The target is a DUF3077 domain-containing protein from Pseudomonas.

Target sequence: MRSECVHTQPVAFHRCNDGAHHLFNVQPDVPAHAALECACLLLDAAEELAVQATSTGSEQLGYACGYLIEMARAAMQACLEGDMGLMR

Starting nanobody (VHH), numbered sequentially along the chain: QVQLVESGGGLVQAGGSLRLSCAASGFTSRYRIMYWYRQAPGKEREWVAAIFVIFGITEYADSVKGRFTISRDNAKNTVYLQMNSLKPEDTAVYYCYVFSKGRYWGQGTQVTVSA

Co-folded model of the target and the binder:
């Protein structure tokens, strides 16, 4: 029995150069399951960083938490765009 | 300790329906991907369906699209596989598999579809 799964579409993220560019991109053609597993781990780490940023007052840990959330969001978006793509 | 409890397997005639359940407990992360895999006699285990539990994002193997539906009940920490329009080719042991800060397999439940 043959099985095909959704793969990521590229999603650029992390605005830089006064918003003119995006620094990062989700690679295309990653199986959605793998990308979403990574997103789970990024979100778990972001939750830990949020706790530590609050307890220590660290702005840098707060920024790091934001970066991990941004990566997880982009990975999820890349999977949703793959699922909604015409190449289903 | 992480536990996965599968249920709902059985014998059914072609064209019939079954609903499999996978109850999950002992996970420390709210982020889970729950999968169904199946293994027919003499074949390799194959992926059937997946759900990103907290967000409800679902995906299906081509062979089951339109016939199977994966869903969740977050209050019970349970994921379901509704299998409709069953065919003899769907006969297999169905496994619950969870990714959440680790990889966890259930023991499997037999589904047999008679002609």
């Amino acid at each position: 029995m043959r099985s095909e799964c959704v793969h990521t579409q590229p999603v650029a993220f992390h605005r830089c150069n006064d918003g003119a560019h995006h620094l990062f991109n989700v690679q295309p053609d990653v199986p959605a399951h793998a990308a979403l597993e990574c997103a789970c781990l990024l979100l778990d780490a972001a939750e830990e960083l949020a706790v530590q940023a609050t307890s220590t007052g660290s702005e840098q840990l707060g920024y790091a938490c934001g970066y991990l959330i941004e990566m997880a969001r982009a990975a999820m978006q890349a999977c949703l765009e793959g699922d909604m793509g015409l190449m289903r | 300790q992480v536990q996965l409890v599968e249920s709902g397997g059985g014998l059914v005639q072609a064209g019939g329906s079954l609903r499999l359940s996978c109850a999950a407990s002992g996970f420390t992360s709210r982020y889970r991907i729950m999968y169904w895999y199946r293994q027919a006699p003499g074949k390799e285990r194959e992926w059937v369906a997946a759900i990103f539990v907290i967000f409800g994002i679902t995906e299906y193997a081509d062979s089951v699209k339109g016939r199977f539906t994966i869903s969740r009940d977050n209050a019970k920490n349970t994921v379901y596989l509704q299998m409709n329009s069953l065919k003899p080719e769907d006969t297999a042991v169905y496994y619950c598999y969870v990714f959440s800060k680790g990889r966890y397999w259930g023991q499997g439940t037999q589904v047999t579809v008679s002609a």

Every structure and binding effect described here was predicted by computation, not measured.

Let's talk about the nanobody edits Y31W, Y35V and I57L. Together they were predicted to hurt binding badly, so the starting sequence remained the working design. In CDR1, Y31 had lain against target C40, L43, D44 and E47, hydrogen-bonding to E47, while Y35 had touched target H33 and hydrogen-bonded to E37. I57, in CDR2, had rested on target L80. The mutant could not be placed reliably, so its contacts were unknown. Losing both tyrosine hydroxyls beside acidic partners was a plausible cause.

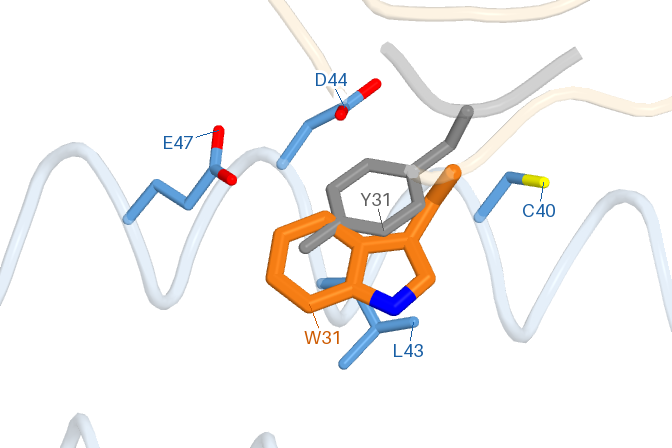
Y31W beside target C40, L43, D44 and E47, with the old side chain gray, the new one orange and target residues blue. The close-ups each come from a single predicted structure, whose polar contacts are dashed; only those that persist from model to model count as bonds in the text.

Against the target, the F52L, K101R, R103K form was predicted to perform worse than the working design, and was dropped. In CDR2, F52 had pressed against target L36 and C40, whereas leucine only grazed those residues and M76. In CDR3, R101 added a salt bridge to the existing contact with target D44, but K103 lost arginine's bridge to target E37. Binder E59 also left target C5. The losses apparently outweighed the new bridge.

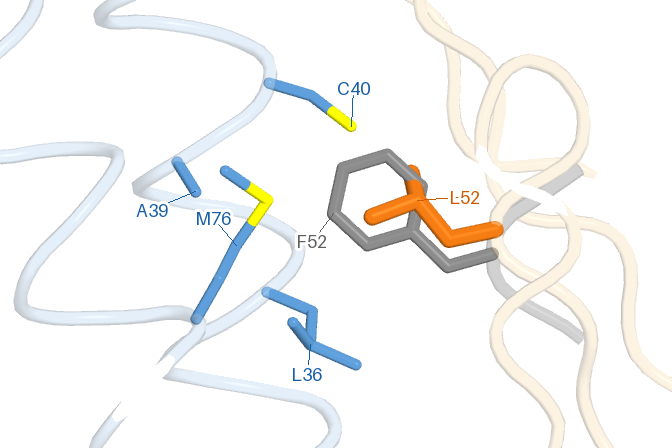
F52L with target L36, A39, C40 and M76.

I54V vs. the working design: about equivalent in predicted binding. Neither isoleucine nor valine at this CDR2 position kept a consistent contact with the target, which probably explained why removing a methyl group mattered so little. I54 was retained.

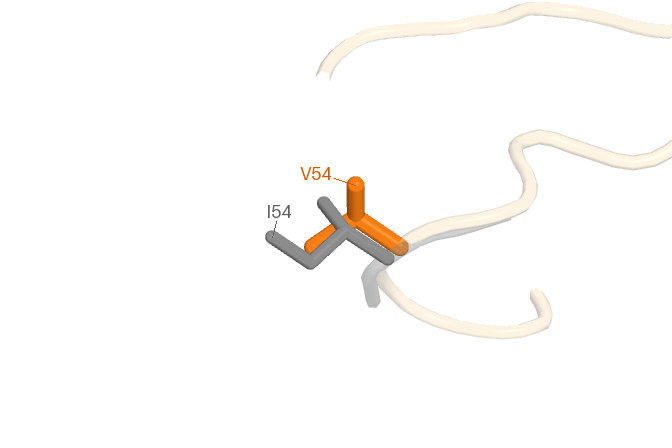
I54V, with no target residue near enough to be drawn.

Next came Y31L, I57P and F99W. The combination sharply hurt predicted binding and was discarded. L31 could not reproduce tyrosine's hydrogen bond to target E47, and proline constrained the backbone where I57 had met target L80. Tryptophan added bulk in CDR3, where F99 had fitted against target E37 and L41. Any of these could have done the damage, and no dependable model of the complex emerged to separate them.

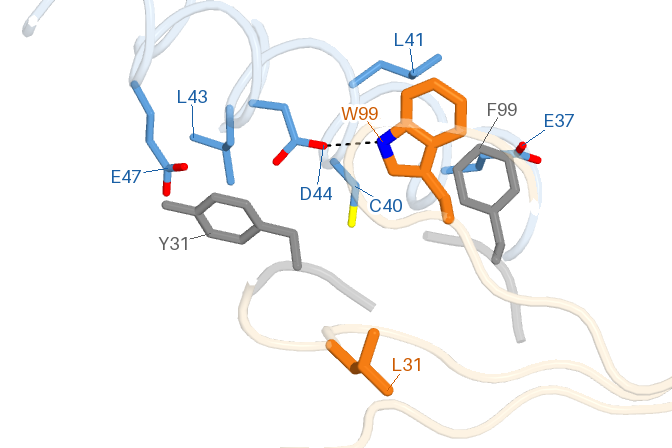
F99W and Y31L with target E37, C40, L41, L43, D44 and E47.

Against the target, the F99L form performed far worse than the working design in the prediction. This edit came alone, so the loss of a credible binding arrangement could be traced to it. Leucine is also hydrophobic, but smaller and branched. The surface formed by target L41 and the side chain of E37 therefore seemed to need the particular size and flat shape of phenylalanine, which stayed.

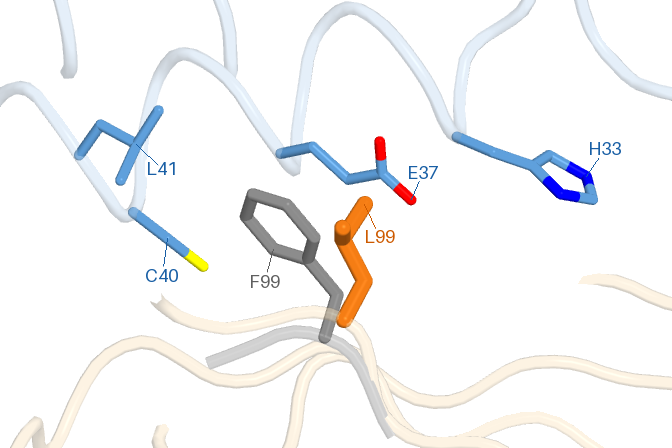
F99L, overlaid on the earlier design's pose, with target H33, E37, C40 and L41.

Y31Q, F55I and R103T vs. the working design: much weaker, as modelled. Glutamine can donate a hydrogen bond, but lacks the ring that Y31 had spread from target C40 to E47. Isoleucine replaced the CDR2 phenylalanine touching target M76, and neutral threonine could not form R103's salt bridge with target E37. With the mutant's position unresolved, no single edit could be blamed, and none was kept.

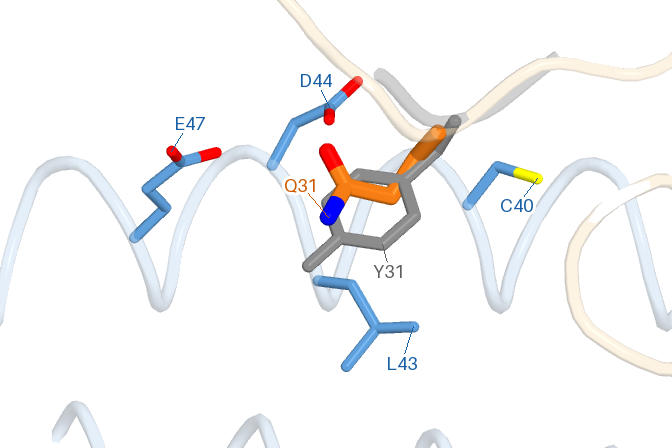
Y31Q with target C40, L43, D44 and E47.

Consider R32Y, I33L and K101R. These were predicted to hurt binding and were set aside, although the contacts did not explain the decline. In CDR1, Y32 merely brushed target C40, as R32 had, and L33 met the same target residues as I33, namely L36, E37 and C40. R101 again gained a salt bridge to target D44. A subtler change in loop shape, or the loss of R32's positive charge near an acidic surface, may have been responsible.

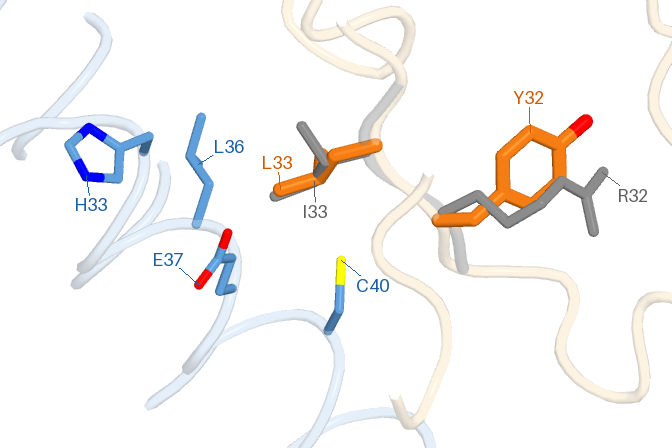
I33L and R32Y with target H33, L36, E37 and C40.

Against the target, the F52Y, I57M, K101R form was predicted to perform better, and it became the working design. Y52 kept an aromatic ring on target L36, exchanging contact with C40 for H33. Where I57 had touched only target L80, the longer, flexible methionine also reached V6, C79 and D83. R101 formed the salt bridge with target D44 that lysine had not, and binder F55 picked up target A39.

Broader packing and better charge pairing probably helped, but the credit could not be divided. K101R had already appeared in two weaker mutants, so its bridge was no guarantee of improvement.

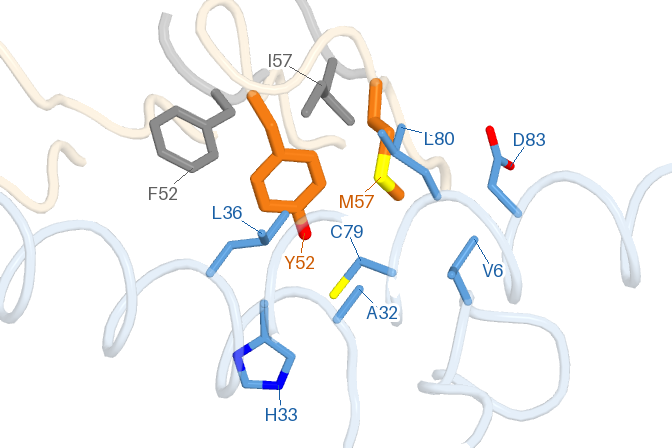
I57M and F52Y with target V6, A32, H33, L36, C79, L80 and D83.

R30K, Y35N and R101K vs. the new working design: weaker in predicted binding, and not adopted. In CDR1, K30 preserved the salt bridge to target E47 but lost arginine's packing against it. The shorter N35 hydrogen-bonded to target R2, giving up tyrosine's contacts with H33 and E37. K101 still touched target D44 without bridging to it, and binder M57 lost target C79. Keeping the same charges had evidently not been enough to keep the same interactions.

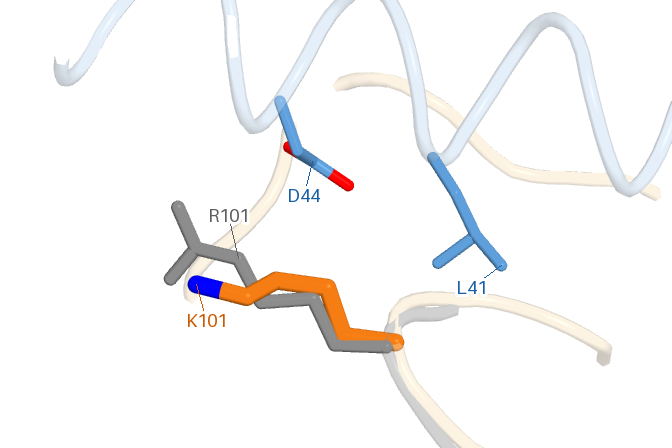
R101K with target L41 and D44.

Let's turn to S29H, R32N and Y35M, all in CDR1. They were predicted to hurt binding severely and were rejected. A bulky histidine replaced the small serine that had hydrogen-bonded to target D44, asparagine removed a positive charge at the fringe of target C40, and methionine could not supply Y35's hydrogen bond to target E37. The bound arrangement was too uncertain to read, but disrupted bonding to the two acids was a reasonable suspect.

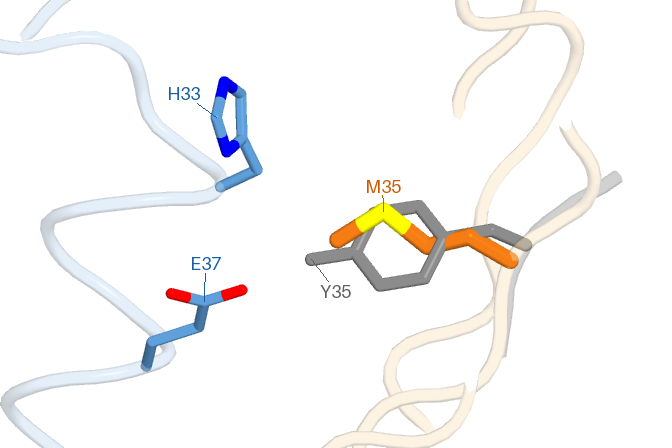
Y35M with target H33 and E37.

Against the target, the F55V form was computed to perform better than the working design, and it took over that role. F55 had touched target L36, A39, C40 and M76. The smaller valine kept L36 and M76, released A39 and C40, and gained L80. Its neighbours adjusted too: binder I54 now met target M76, while binder M57 left L80.

A compact side chain seemingly let CDR2 settle more comfortably on this hydrophobic patch. The similar F55I had belonged to a much weaker mutant, but there Y31 and R103 had changed as well.

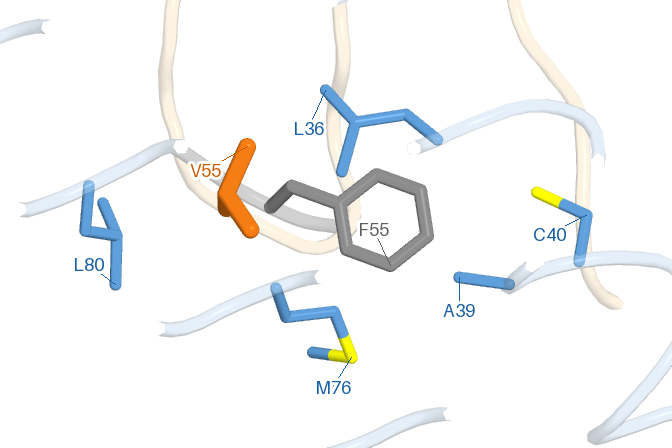
F55V with target L36, A39, C40, M76 and L80.

Y52Q vs. the working design: far weaker by prediction, so tyrosine stayed. Y52 had lain against target H33 and L36, and substituting a flexible, polar glutamine was enough to leave the complex without a trustworthy model. Since phenylalanine had also served here while leucine had made only glancing contact, the aromatic ring looked like the important feature.

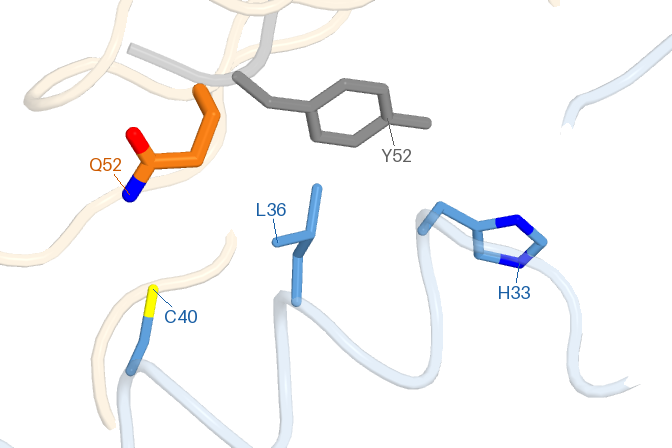
Y52Q with target H33, L36 and C40.

Take R30K, Y52S and R103M. As a set they greatly hurt predicted binding and were not carried forward. Serine removed the ring from target H33 and L36, uncharged methionine ruled out the salt bridge to target E37, and lysine shortened the side chain paired with target E47. No reliable placement was found. Given Y52Q, losing the ring might have been sufficient, though it was not isolated here.

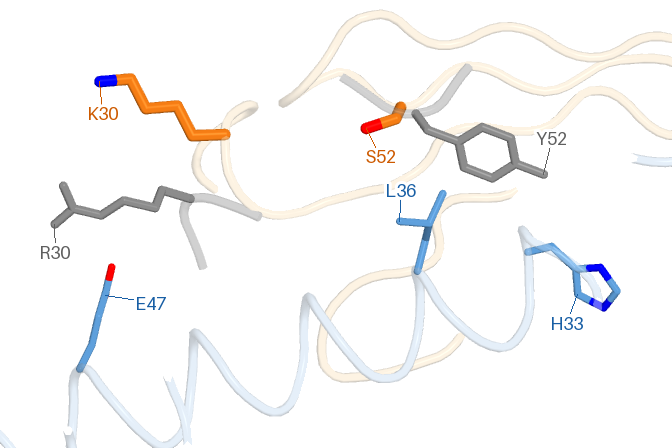
Y52S and R30K, overlaid on the earlier design's pose, with target H33, L36 and E47.

Against the target, the Y31I form was expected to perform far worse than the working design, and it gave no convincing complex. This single edit confirmed what the combined changes at position 31 had only suggested. Tyrosine had covered target C40, L43, D44 and E47 while hydrogen-bonding to E47, and isoleucine offered neither the reach nor the hydroxyl. Y31 presumably mattered for some combination of the two, and it was kept.

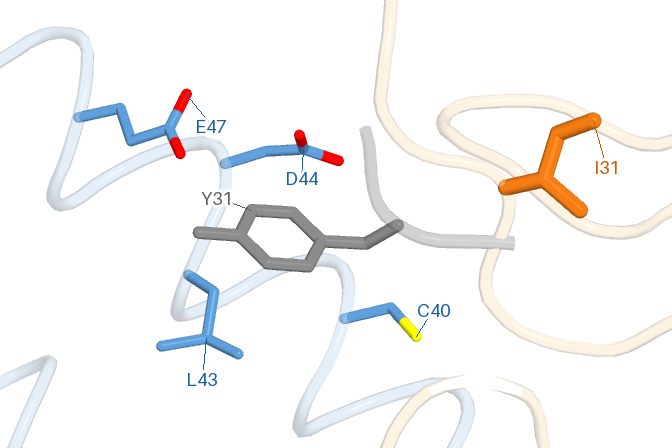
Y31I, overlaid on the earlier design's pose, with target C40, L43, D44 and E47.

S29H, F99R and R101V vs. the working design: much weaker in the computation, and passed over. Both S29's hydrogen bond and R101's salt bridge had engaged target D44, so the mutant disturbed that acid from two sides. R99 might in principle have paired with target E37, but it put a charge where a ring had lain against hydrophobic L41. The modelling was too uncertain to show any such pairing.

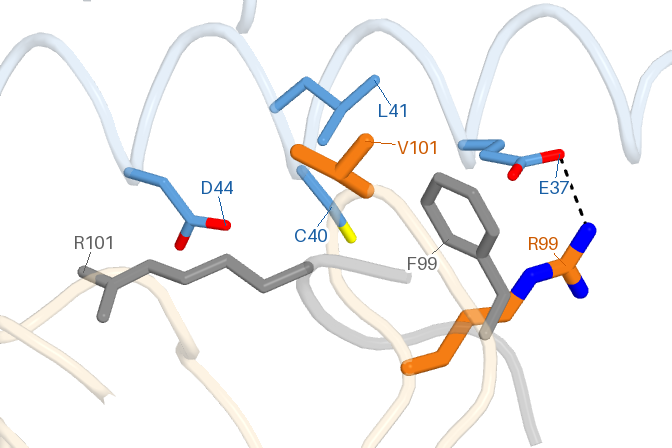
R101V and F99R with target E37, C40, L41 and D44.

Let's talk about R30G, Y52S and I54V. They were predicted to do heavy harm to binding, and the working design stood. Glycine erased R30's packing and salt bridge with target E47, and serine again stripped the ring from target H33 and L36. I54V had been neutral earlier, but I54 now touched target M76, so that result might no longer have applied. The mutant's own contacts could not be established.

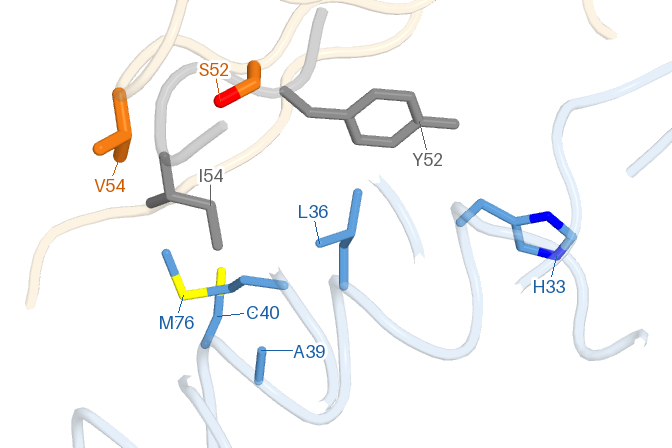
I54V and Y52S, overlaid on the earlier design's pose, with target H33, L36, A39, C40 and M76.

Against the target, the Y31V, F99Y, R103H form was predicted to perform far worse than the working design, and was dropped. Valine was too short to take over Y31's hydrogen bond to target E47. Y99 kept a ring but added a hydroxyl near target E37 and L41, and the shorter, mostly neutral histidine was a poor substitute in R103's bridge to E37. With no well-defined complex, and Y31V resembling the damaging Y31I, the result said little about F99Y itself.

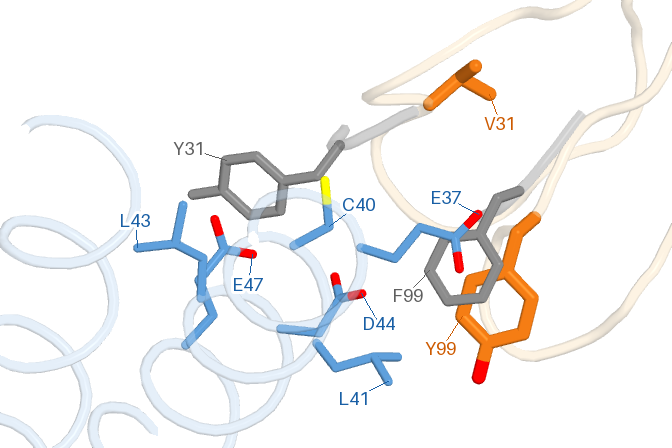
Y31V and F99Y, overlaid on the earlier design's pose, with target E37, C40, L41, L43, D44 and E47.

The best design overall carried F52Y, F55V, I57M and K101R. Its predicted binding was far better than that of the starting nanobody, although confidence in the modelled interface was only moderate.

Final sequence: QVQLVESGGGLVQAGGSLRLSCAASGFTSRYRIMYWYRQAPGKEREWVAAIYVIVGMTEYADSVKGRFTISRDNAKNTVYLQMNSLKPEDTAVYYCYVFSRGRYWGQGTQVTVSA

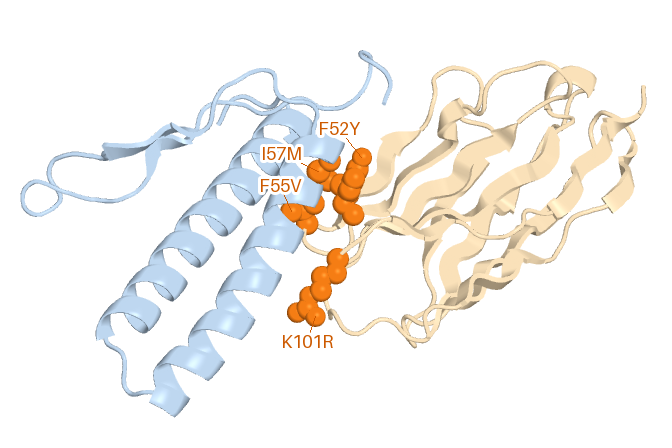
The final complex, with the target pale blue, the binder pale orange and the side chains that differ from the start as orange spheres.

The predictions favored a binder that paired with the helical acids of this target while covering the hydrophobic surface beside them. Target E37 was met by binder Y35 and R103, target D44 by S29 and R101, and target E47 by R30 and Y31. Hydroxyl donors and arginines suited these sites. Lysine made poorer contacts at binder positions 30, 101 and 103, though it was always introduced alongside other edits.

The clearest evidence concerned the binder's aromatic residues: Y31 along target C40 to E47, Y52 on target H33 and L36, and F99 on target E37 and L41. A single non-aromatic replacement at any of them caused a large predicted loss. Elsewhere, nonaromatic hydrophobic side chains served well, with I33 on target L36, E37 and C40, compact V55 among L36, M76 and L80, and long M57 reaching V6, C79 and D83. Binder W47 and E59 held the target's N-terminal loop throughout the final model, though neither was varied.

The predictions thus favored keeping those rings and the partners of the acids, and refining the hydrophobic fit of CDR2. They argued against trading the rings for aliphatic or small polar residues, and against assuming that a larger side chain, or another of the same charge, would fit as well.